The binder covered a helical surface of the flagellar FliJ protein from Clonostachys, with aromatic and aliphatic side chains in one region and interspersed acidic and basic ones in another. The starting design was an antibody Fv, numbered here sequentially along each chain. All structures and effects on binding were computed, not measured.

Target sequence (possibly a single domain): MDGINELVLRMKRIKDQQETLRSVRNGLRERRDQKYRQMEAAETAFTRVWRGQYTEAQRDSEEGREFKSAAVKSYMDVWEEIKKFDRQIAQLDEQISDEEAKQRDAQLALWDEHDQKRL

Starting design: VH: EVQLVQSGAEVKKPGASVKVSCKASGYELIFSNIHWVRQAPGQGLEWIGGIFPVIGKTFYRRKFQGRVTMTADTSTSTVYMELSSLRSEDTAVYYCARGHPRSPWGLGYWGQGTLVTVSS VL: DVQVTQSPSSLSASVGDRVTITCRSSQSNSRYASYMRSSWYLHKPGKAPQLLIYEDDRRASGVPDRFSGSGSGTDFTLTISSLQPEDFATYYCQQSYRNTATFGQGTKVEIK

In silico complex, binder last:
């Protein structure tokens, strides 16, 4: 009975940790989604100026090339932030997988404890 | 409105090359991730590679490395895929596809496909 | 070099059935598996493929809520909660990692 009670408490702690990790993970995914929406908006805003306001000669000018280069840099900066979120999310997914493995091990140990008492 | 329009069907002999075009409208090509996918008769979809103009990179499936070249012409909003040293097993419908705005590897917009037939 | 296998390769079902398709990759390294992302496509003869699910569980624009994706690591699942007449098609999963993508062999869903 003491071994069964300890296993039950351990399983509860593992479940609580899983819920915490998933909550943090979901928050990071939402922040990453906001960055993707930022990239979409930046592309739309660039296209409006580039195709709607610039002439072909202006697009070929040094000023036009500088405008495009700045837009590309801004887009790339957001993309680098997204990659940082991707790494954080992947790390949390690994931690969640580890907690799921601990939960399976604890469940197997609980079944083994019940079987031993039967014998 | 995002559209991808591909060049017409091609018939080629073994050993030749084919160059398929994919013209984009409704967005700036520099900010697009364009992928190429083929389907041989009776087979599933096969990813060939992608071109990511904003980072100046192309990526090819290992099986195609050395036979495929992807290029982009941002002035005409057109991406090209050239496959060389053609074999009969390269007979397929070739698609270009644009990555979804929220997932560059989720292929959200597709061209109509280009049939390439390789026969003697 | 990652291989992706769908299960089943084909199935027969009736309108209203719940359909589940699984997608598994050969990636064995758990750290690299955590970077895997899945997407799901519907493909009908004579038409271009249509994106259904991206980023494992997000529906593409205009995709009905009867389609759902789940899973992580190397194992992903597409579920159609109540099959409709327009859903008879071939379904493909795709798993992407870093700078490559691989499609599964496809699952043909046929009318019973």
């Amino acid at each position: 009975m003491d071994g069964i009670n300890e296993l039950v408490l351990r399983m509860k702690r593992i479940k609580d940790q899983q819920e915490t990790l998933r909550s943090v993970r979901n928050g990071l995914r939402e922040r990453r989604d906001q960055k993707y929406r930022q990239m979409e908006a930046a592309e739309t805003a660039f296209t409006r100026v580039w195709r709607g306001q610039y002439t072909e000669a202006q697009r070929d000018s040094e000023e036009g090339r500088e405008f495009k280069s700045a837009a590309v840099k801004s887009y790339m900066d957001v993309w680098e932030e997204i990659k940082k979120f991707d790494r954080q999310i992947a790390q949390l997914d690994e931690q969640i997988s580890d907690e799921e493995a601990k939960q399976r091990d604890a469940q197997l140990a609980l079944w083994d404890e019940h079987d031993q008492k039967r014998l | 409105e995002v559209q991808l329009v591909q060049s017409g069907a091609e018939v080629k002999k073994p050993g030749a090359s084919v160059k398929v075009s994919c013209k984009a409208s409704g967005y700036e090509l520099i900010f697009s991730n364009i992928h190429w996918v083929r389907q041989a008769p009776g087979q599933g979809l096969e990813w060939i590679g992608g071109i990511f103009p904003v980072i100046g990179k192309t990526f090819y499936r290992r099986k195609f490395q050395g036979r495929v070249t992807m290029t982009a012409d941002t002035s005409t909003s057109t991406v090209y895929m050239e496959l060389s040293s053609l074999r009969s097993e390269d007979t397929a419908v070739y698609y270009c596809a644009r990555g979804h705005p929220r997932s560059p590897w989720g292929l959200g917009y597709w061209g109509q496909g280009t049939l390439v037939t390789v026969s003697s | 070099d990652v291989q992706v296998t769908q299960s089943p390769s084909s199935l027969s079902a009736s309108v209203g059935d719940r359909v589940t398709i699984t997608c598994r990759s050969s990636q064995s390294n758990s750290r690299y598996a955590s970077y895997m992302r899945s997407s799901w496509y519907l493909h009908k003869p004579g038409k271009a493929p249509q994106l259904l699910i991206y980023e494992d569980d997000r529906r593409a624009s205009g995709v009905p809520d009867r389609f759902s994706g789940s899973g992580s690591g190397t194992d992903f699942t597409l579920t159609i909660s109540s099959l409709q007449p327009e859903d008879f098609a071939t379904y493909y999963c795709q798993q992407s990692y870093r700078n490559t993508a691989t499609f599964g062999q496809g699952t043909k869903v046929e009318i019973k």

The heavy chain lay over target Tyr36, Phe46, Val72, Tyr75 and Met76, while the light chain faced target Arg29, Arg32, Asp33 and the stretch around Asp93. Each variant was compared with its parent, the best design up to that point.

## Variant 1: heavy P101A

Heavy P101A, in CDR-H3, was predicted to be neutral. Alanine rested against target Glu40 as proline had, suggesting that this contact did not need the ring. The parent was kept.

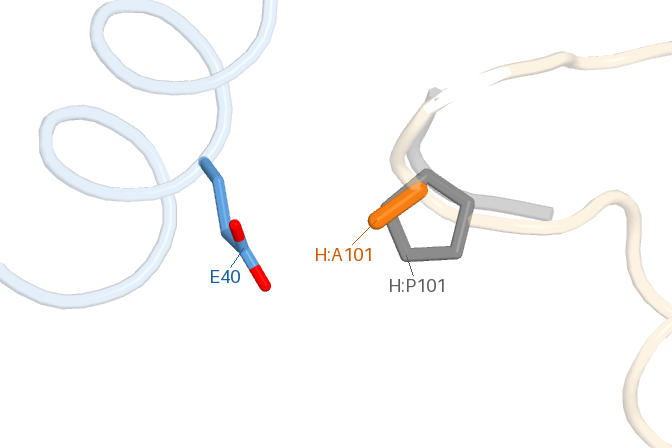
Heavy P101A beside target Glu40, with the old side chain in gray, the new one in orange and the target in blue. Only one of the repeated predictions is pictured each time, with dashes for its possible hydrogen bonds; the description keeps to bonds found in a majority of the models.

## Variant 2: light R58Y

Light R58Y, in CDR-L2, left predicted affinity about the same and was not adopted. Arginine formed a salt bridge with target Asp33 but sat near the like-charged target Arg29; tyrosine simply lay against Asp33. Losing both an attraction and a repulsion may have evened out.

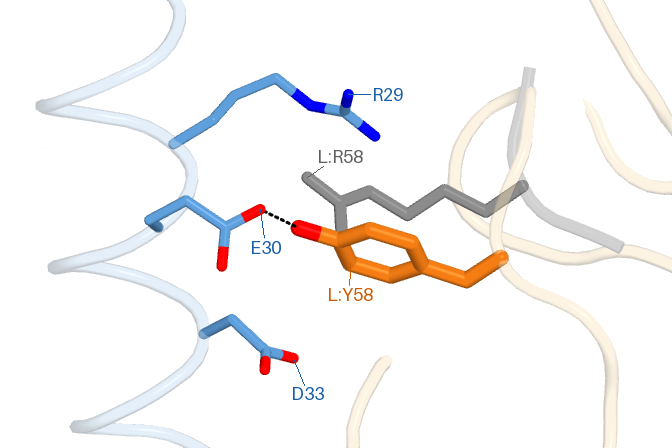
Light R58Y with target Arg29, Glu30 and Asp33.

## Variant 3: heavy F31D, light Y35M

With heavy F31D and light Y35M, predicted binding was weaker, so the parent stayed. In CDR-H1, heavy Phe31 had nestled among target Glu43, Phe46, Ala71, Val72 and Tyr75, whereas aspartate held no lasting contact. In CDR-L1, methionine only grazed target Ala90, where tyrosine had rested. Putting a charge against a largely nonpolar patch was the likelier cause, although the replacements were not separated.

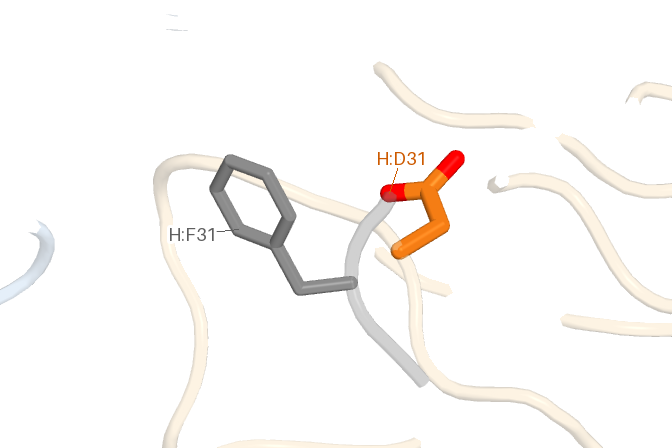
Heavy F31D, with the parent superimposed on the variant's pose and no target residue near enough to draw.

## Variant 4: heavy R102M, light D57Y

Combining heavy R102M with light D57Y was predicted to be deleterious, and neither was kept. In CDR-H3, methionine preserved contact with target Tyr36 and Arg37 while removing a positive charge near the latter. In CDR-L2, tyrosine touched target Arg29 but gave up aspartate's salt bridge to it. Backbone hydrogen bonds from heavy Phe31 to target Tyr75 and light Glu55 to target Arg29 also disappeared. These losses may have outweighed any relief of repulsion.

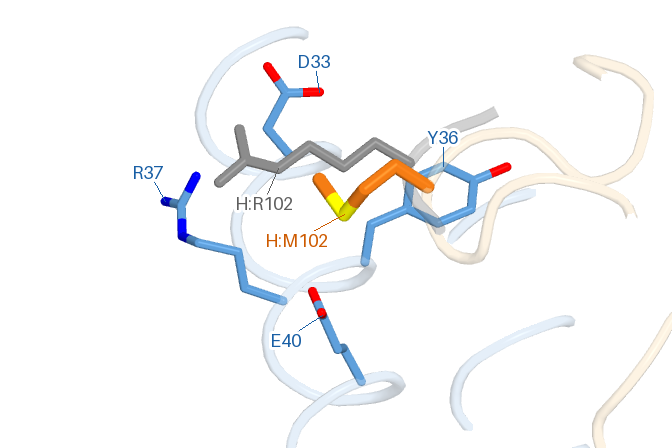
Heavy R102M with target Asp33, Tyr36, Arg37 and Glu40.

## Variant 5: heavy I55V

Predicted affinity hardly changed with heavy I55V, in CDR-H2. The shorter valine still reached target Met76, so isoleucine's extra carbon appeared dispensable. The parent was retained.

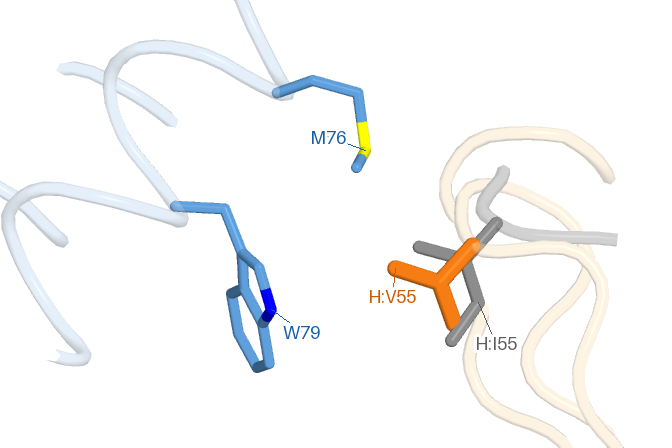
Heavy I55V near target Met76 and Trp79.

## Variant 6: heavy R102H

Heavy R102H increased predicted affinity and became the parent. Histidine maintained arginine's contacts with target Tyr36 and Arg37, and also met target Glu40, forming a hydrogen bond. Being mostly uncharged, it probably eased repulsion from Arg37 while supplying a polar interaction that methionine had not.

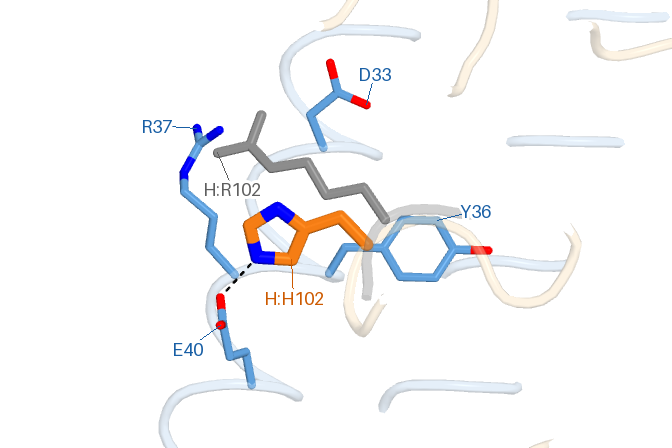
Heavy R102H among target Asp33, Tyr36, Arg37 and Glu40.

## Variant 7: light D57M

Predicted binding was much weaker with light D57M, which was dropped. Aspartate had paired with target Arg29, but the variant could not be placed reliably on the target, leaving its contacts unknown. Together with variant 4, this suggested that the negative charge mattered here.

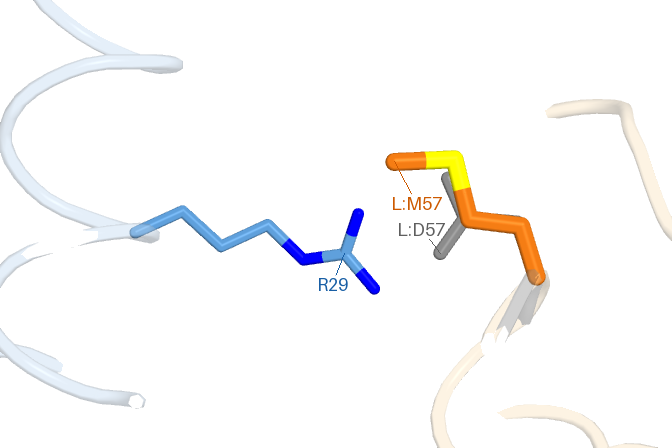
Light D57M near target Arg29, with the variant superimposed on the parent's pose.

## Variant 8: heavy I30L, light Y35G

Heavy I30L and light Y35G together were predicted to be beneficial, and both were carried forward. In CDR-H1, leucine leaned on target Lys68 as isoleucine had. Glycine gave up tyrosine's firmer contact with target Ala90, only skimming it and Asp93. Elsewhere, heavy framework Thr74 gained a backbone hydrogen bond to target Arg51, and light Arg31 a salt bridge to target Asp98. The Fv may have settled differently, but neither replacement could be credited alone.

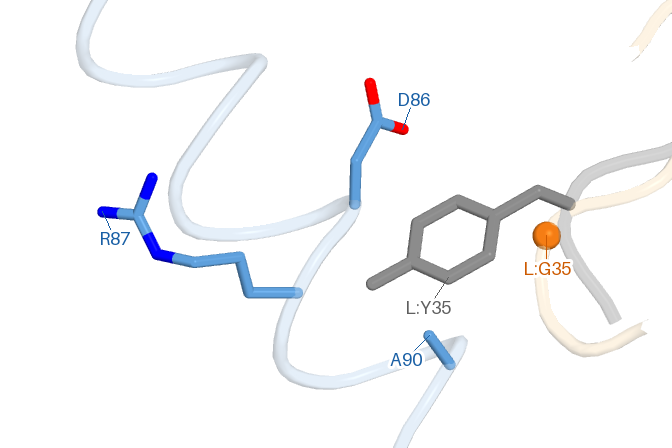
Light Y35G with target Asp86, Arg87 and Ala90.

## Variant 9: light R58Y

On the updated parent, light R58Y was again predicted to be neutral and was left out. Tyrosine now lay against target Arg29 and Asp33 and hydrogen-bonded to both, plausibly compensating for arginine's salt bridge to Asp33.

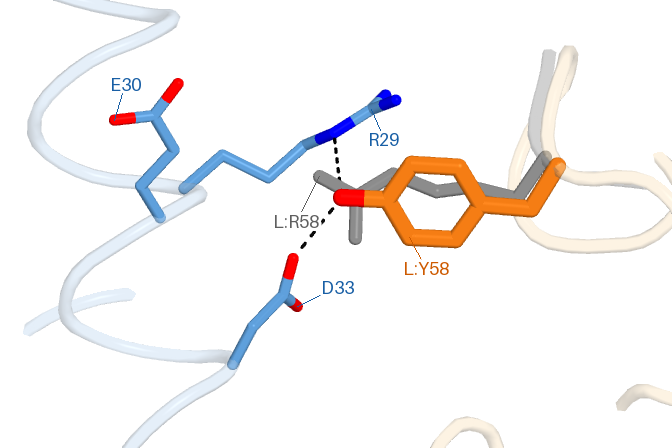
Light R58Y beside target Arg29, Glu30 and Asp33.

## Variant 10: light R31E, light R58Y

Pairing light R31E with light R58Y made little difference to predicted binding, and the parent stood. Tyrosine behaved as in variant 9. In CDR-L1, light Arg31 had formed salt bridges with target Glu94 and Asp98, while glutamate found no stable partner. Tolerance of this charge reversal suggested that those bridges contributed little.

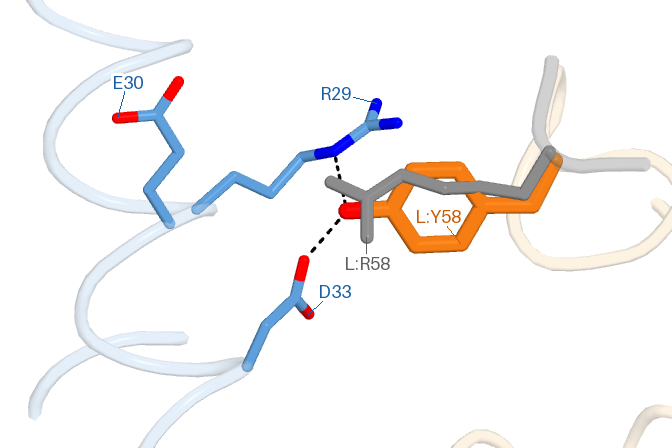
Light R58Y in the double variant, with target Arg29, Glu30 and Asp33.

## Variant 11: light R37K

Predicted binding was stronger with light R37K, in CDR-L1, and this variant became the parent. Arginine had sat close to target Arg32, whereas lysine made no persistent contact, so reduced repulsion was a plausible explanation. Other contacts shifted too: heavy Glu28 settled against target Glu43, heavy His102 against target Asp33, and light Glu55 against target Arg29. The losses included the salt bridge between heavy Arg98 and target Glu43.

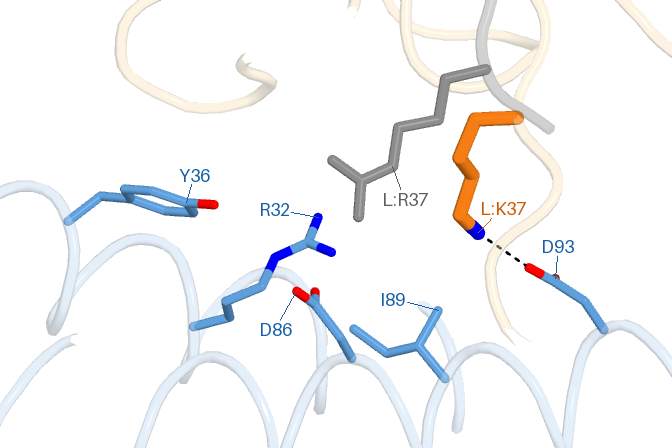
Light R37K with target Arg32, Tyr36, Asp86, Ile89 and Asp93.

## Variant 12: light R58H

Light R58H decreased predicted affinity and was discarded. Arginine had lain along target Arg29 and formed a salt bridge with target Asp33; histidine offered only a hydrogen bond to Asp33. It may have been too short to compensate as tyrosine had, although tyrosine was tested on earlier parents.

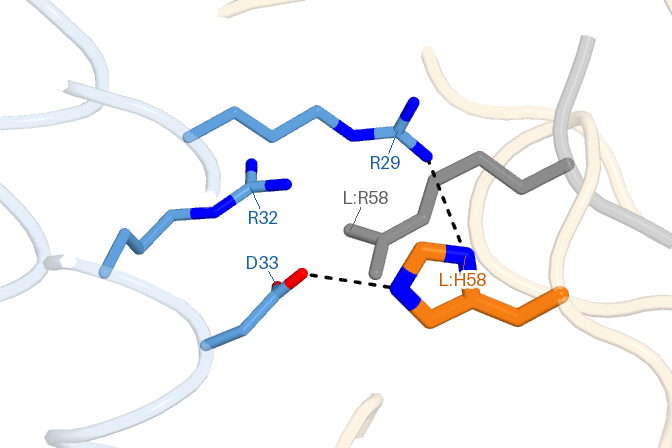
Light R58H near target Arg29, Arg32 and Asp33.

## Variant 13: light E55Y

The CDR-L2 replacement light E55Y was predicted to be deleterious, so glutamate stayed. Tyrosine preserved the backbone hydrogen bond to target Arg29 and hydrogen-bonded to target Arg32, but the salt bridges to both were gone. A neutral ring seemed a poor substitute for a carboxylate beside these arginines.

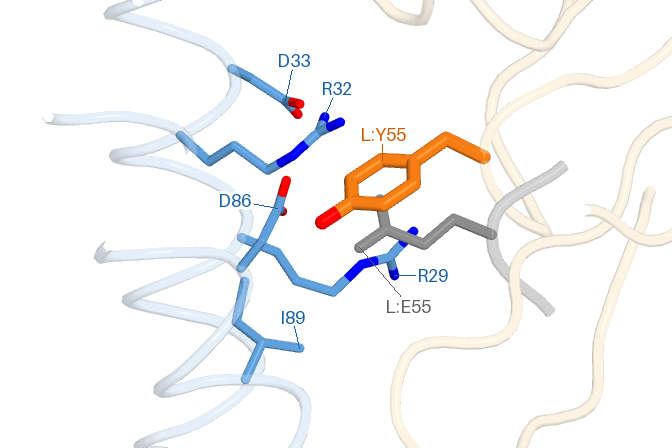
Light E55Y with target Arg29, Arg32, Asp33, Asp86 and Ile89.

## Variant 14: heavy I55P, heavy H102Y

Predicted affinity decreased when heavy I55P was combined with heavy H102Y, and the parent was kept. Proline still touched target Met76 but lost the contact with target Trp79 that isoleucine made in this parent. Tyrosine lay against target Asp33, Tyr36 and Arg37 without histidine's hydrogen bonds to Asp33 and Glu40. Either loss, or proline's constraint on the backbone, could have been responsible.

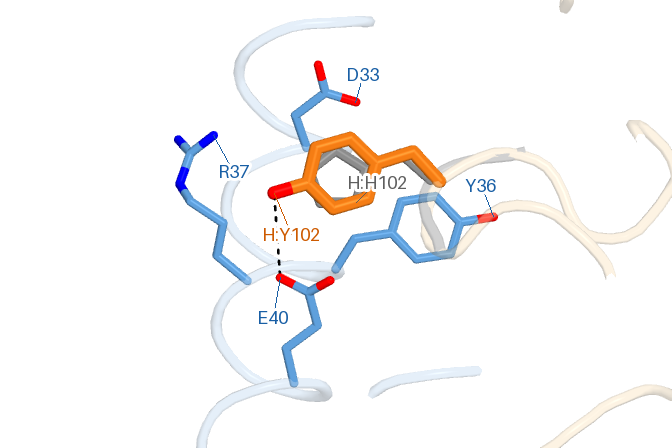
Heavy H102Y among target Asp33, Tyr36, Arg37 and Glu40.

## Variant 15: heavy V54L, light S34G

Heavy V54L with light S34G was predicted to be neutral and was not carried forward. In CDR-H2, leucine covered target Val72, Tyr75 and Met76 just as valine had. In CDR-L1, serine and glycine both merely brushed the surface around target Ala90, consistent with a peripheral role.

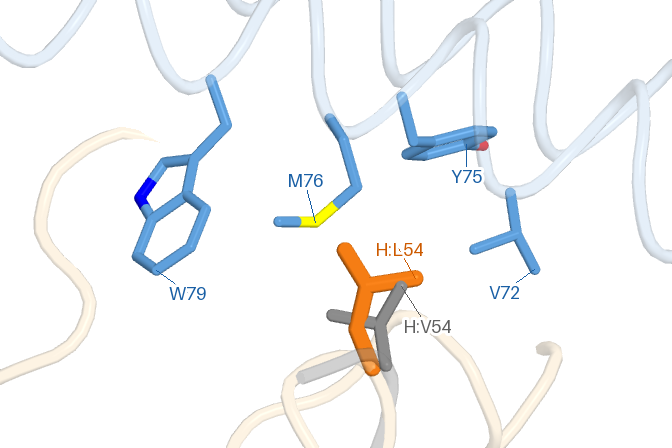
Heavy V54L with target Val72, Tyr75, Met76 and Trp79.

## Variant 16: heavy F31A, heavy I55A

Heavy F31A plus heavy I55A sharply decreased predicted affinity, and both were rejected. Of phenylalanine's broad contacts, heavy Ala31 retained only a glancing one with target Tyr75, while heavy Ala55 no longer reached target Met76 or Trp79. Heavy His102 also lost its hydrogen bond to target Glu40. The methyl groups were probably too small to cover the nonpolar patch, though their separate effects were unresolved.

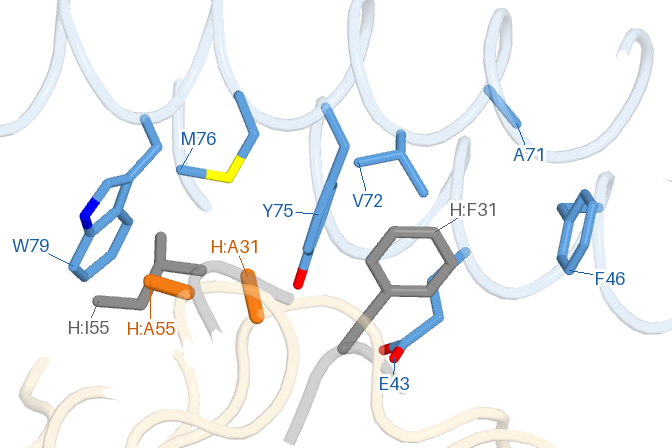
Heavy F31A and I55A with target Glu43, Phe46, Ala71, Val72, Tyr75, Met76 and Trp79.

## Final design

Variant 11 was the best overall, carrying heavy I30L and R102H with light Y35G and R37K. Its predicted binding was much stronger than that of the starting design, and its interface was modelled with moderate confidence.

Final sequence: VH: EVQLVQSGAEVKKPGASVKVSCKASGYELLFSNIHWVRQAPGQGLEWIGGIFPVIGKTFYRRKFQGRVTMTADTSTSTVYMELSSLRSEDTAVYYCARGHPHSPWGLGYWGQGTLVTVSS VL: DVQVTQSPSSLSASVGDRVTITCRSSQSNSRYASGMKSSWYLHKPGKAPQLLIYEDDRRASGVPDRFSGSGSGTDFTLTISSLQPEDFATYYCQQSYRNTATFGQGTKVEIK

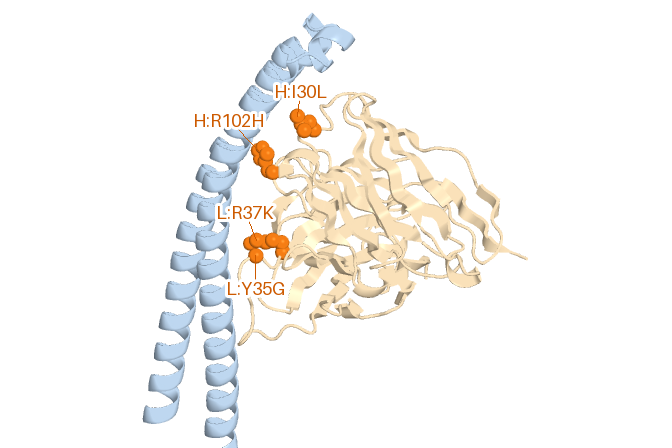
The final complex, with the target in pale blue, the binder in pale orange and side chains that differ from the start as orange spheres.

The predictions favored substantial hydrophobic side chains over target Phe46, Val72, Tyr75, Met76 and Trp79: phenylalanine at heavy 31, valine or leucine at heavy 54, and isoleucine or valine at heavy 55. At heavy 102 they favored histidine, which could hydrogen-bond to target Asp33 and Glu40 without a full positive charge beside target Arg37. Acidic residues at light 55 and 57 suited target Arg25, Arg29 and Arg32. Light 58 accepted arginine or, on earlier parents, tyrosine opposite target Asp33, and lysine was preferred to arginine at light 37.

The predictions argued against removing either of those light-chain carboxylates or placing histidine at light 58. On the evidence of paired replacements only, they also disfavored alanine or aspartate at heavy 31, alanine or proline at heavy 55, and methionine or tyrosine at heavy 102.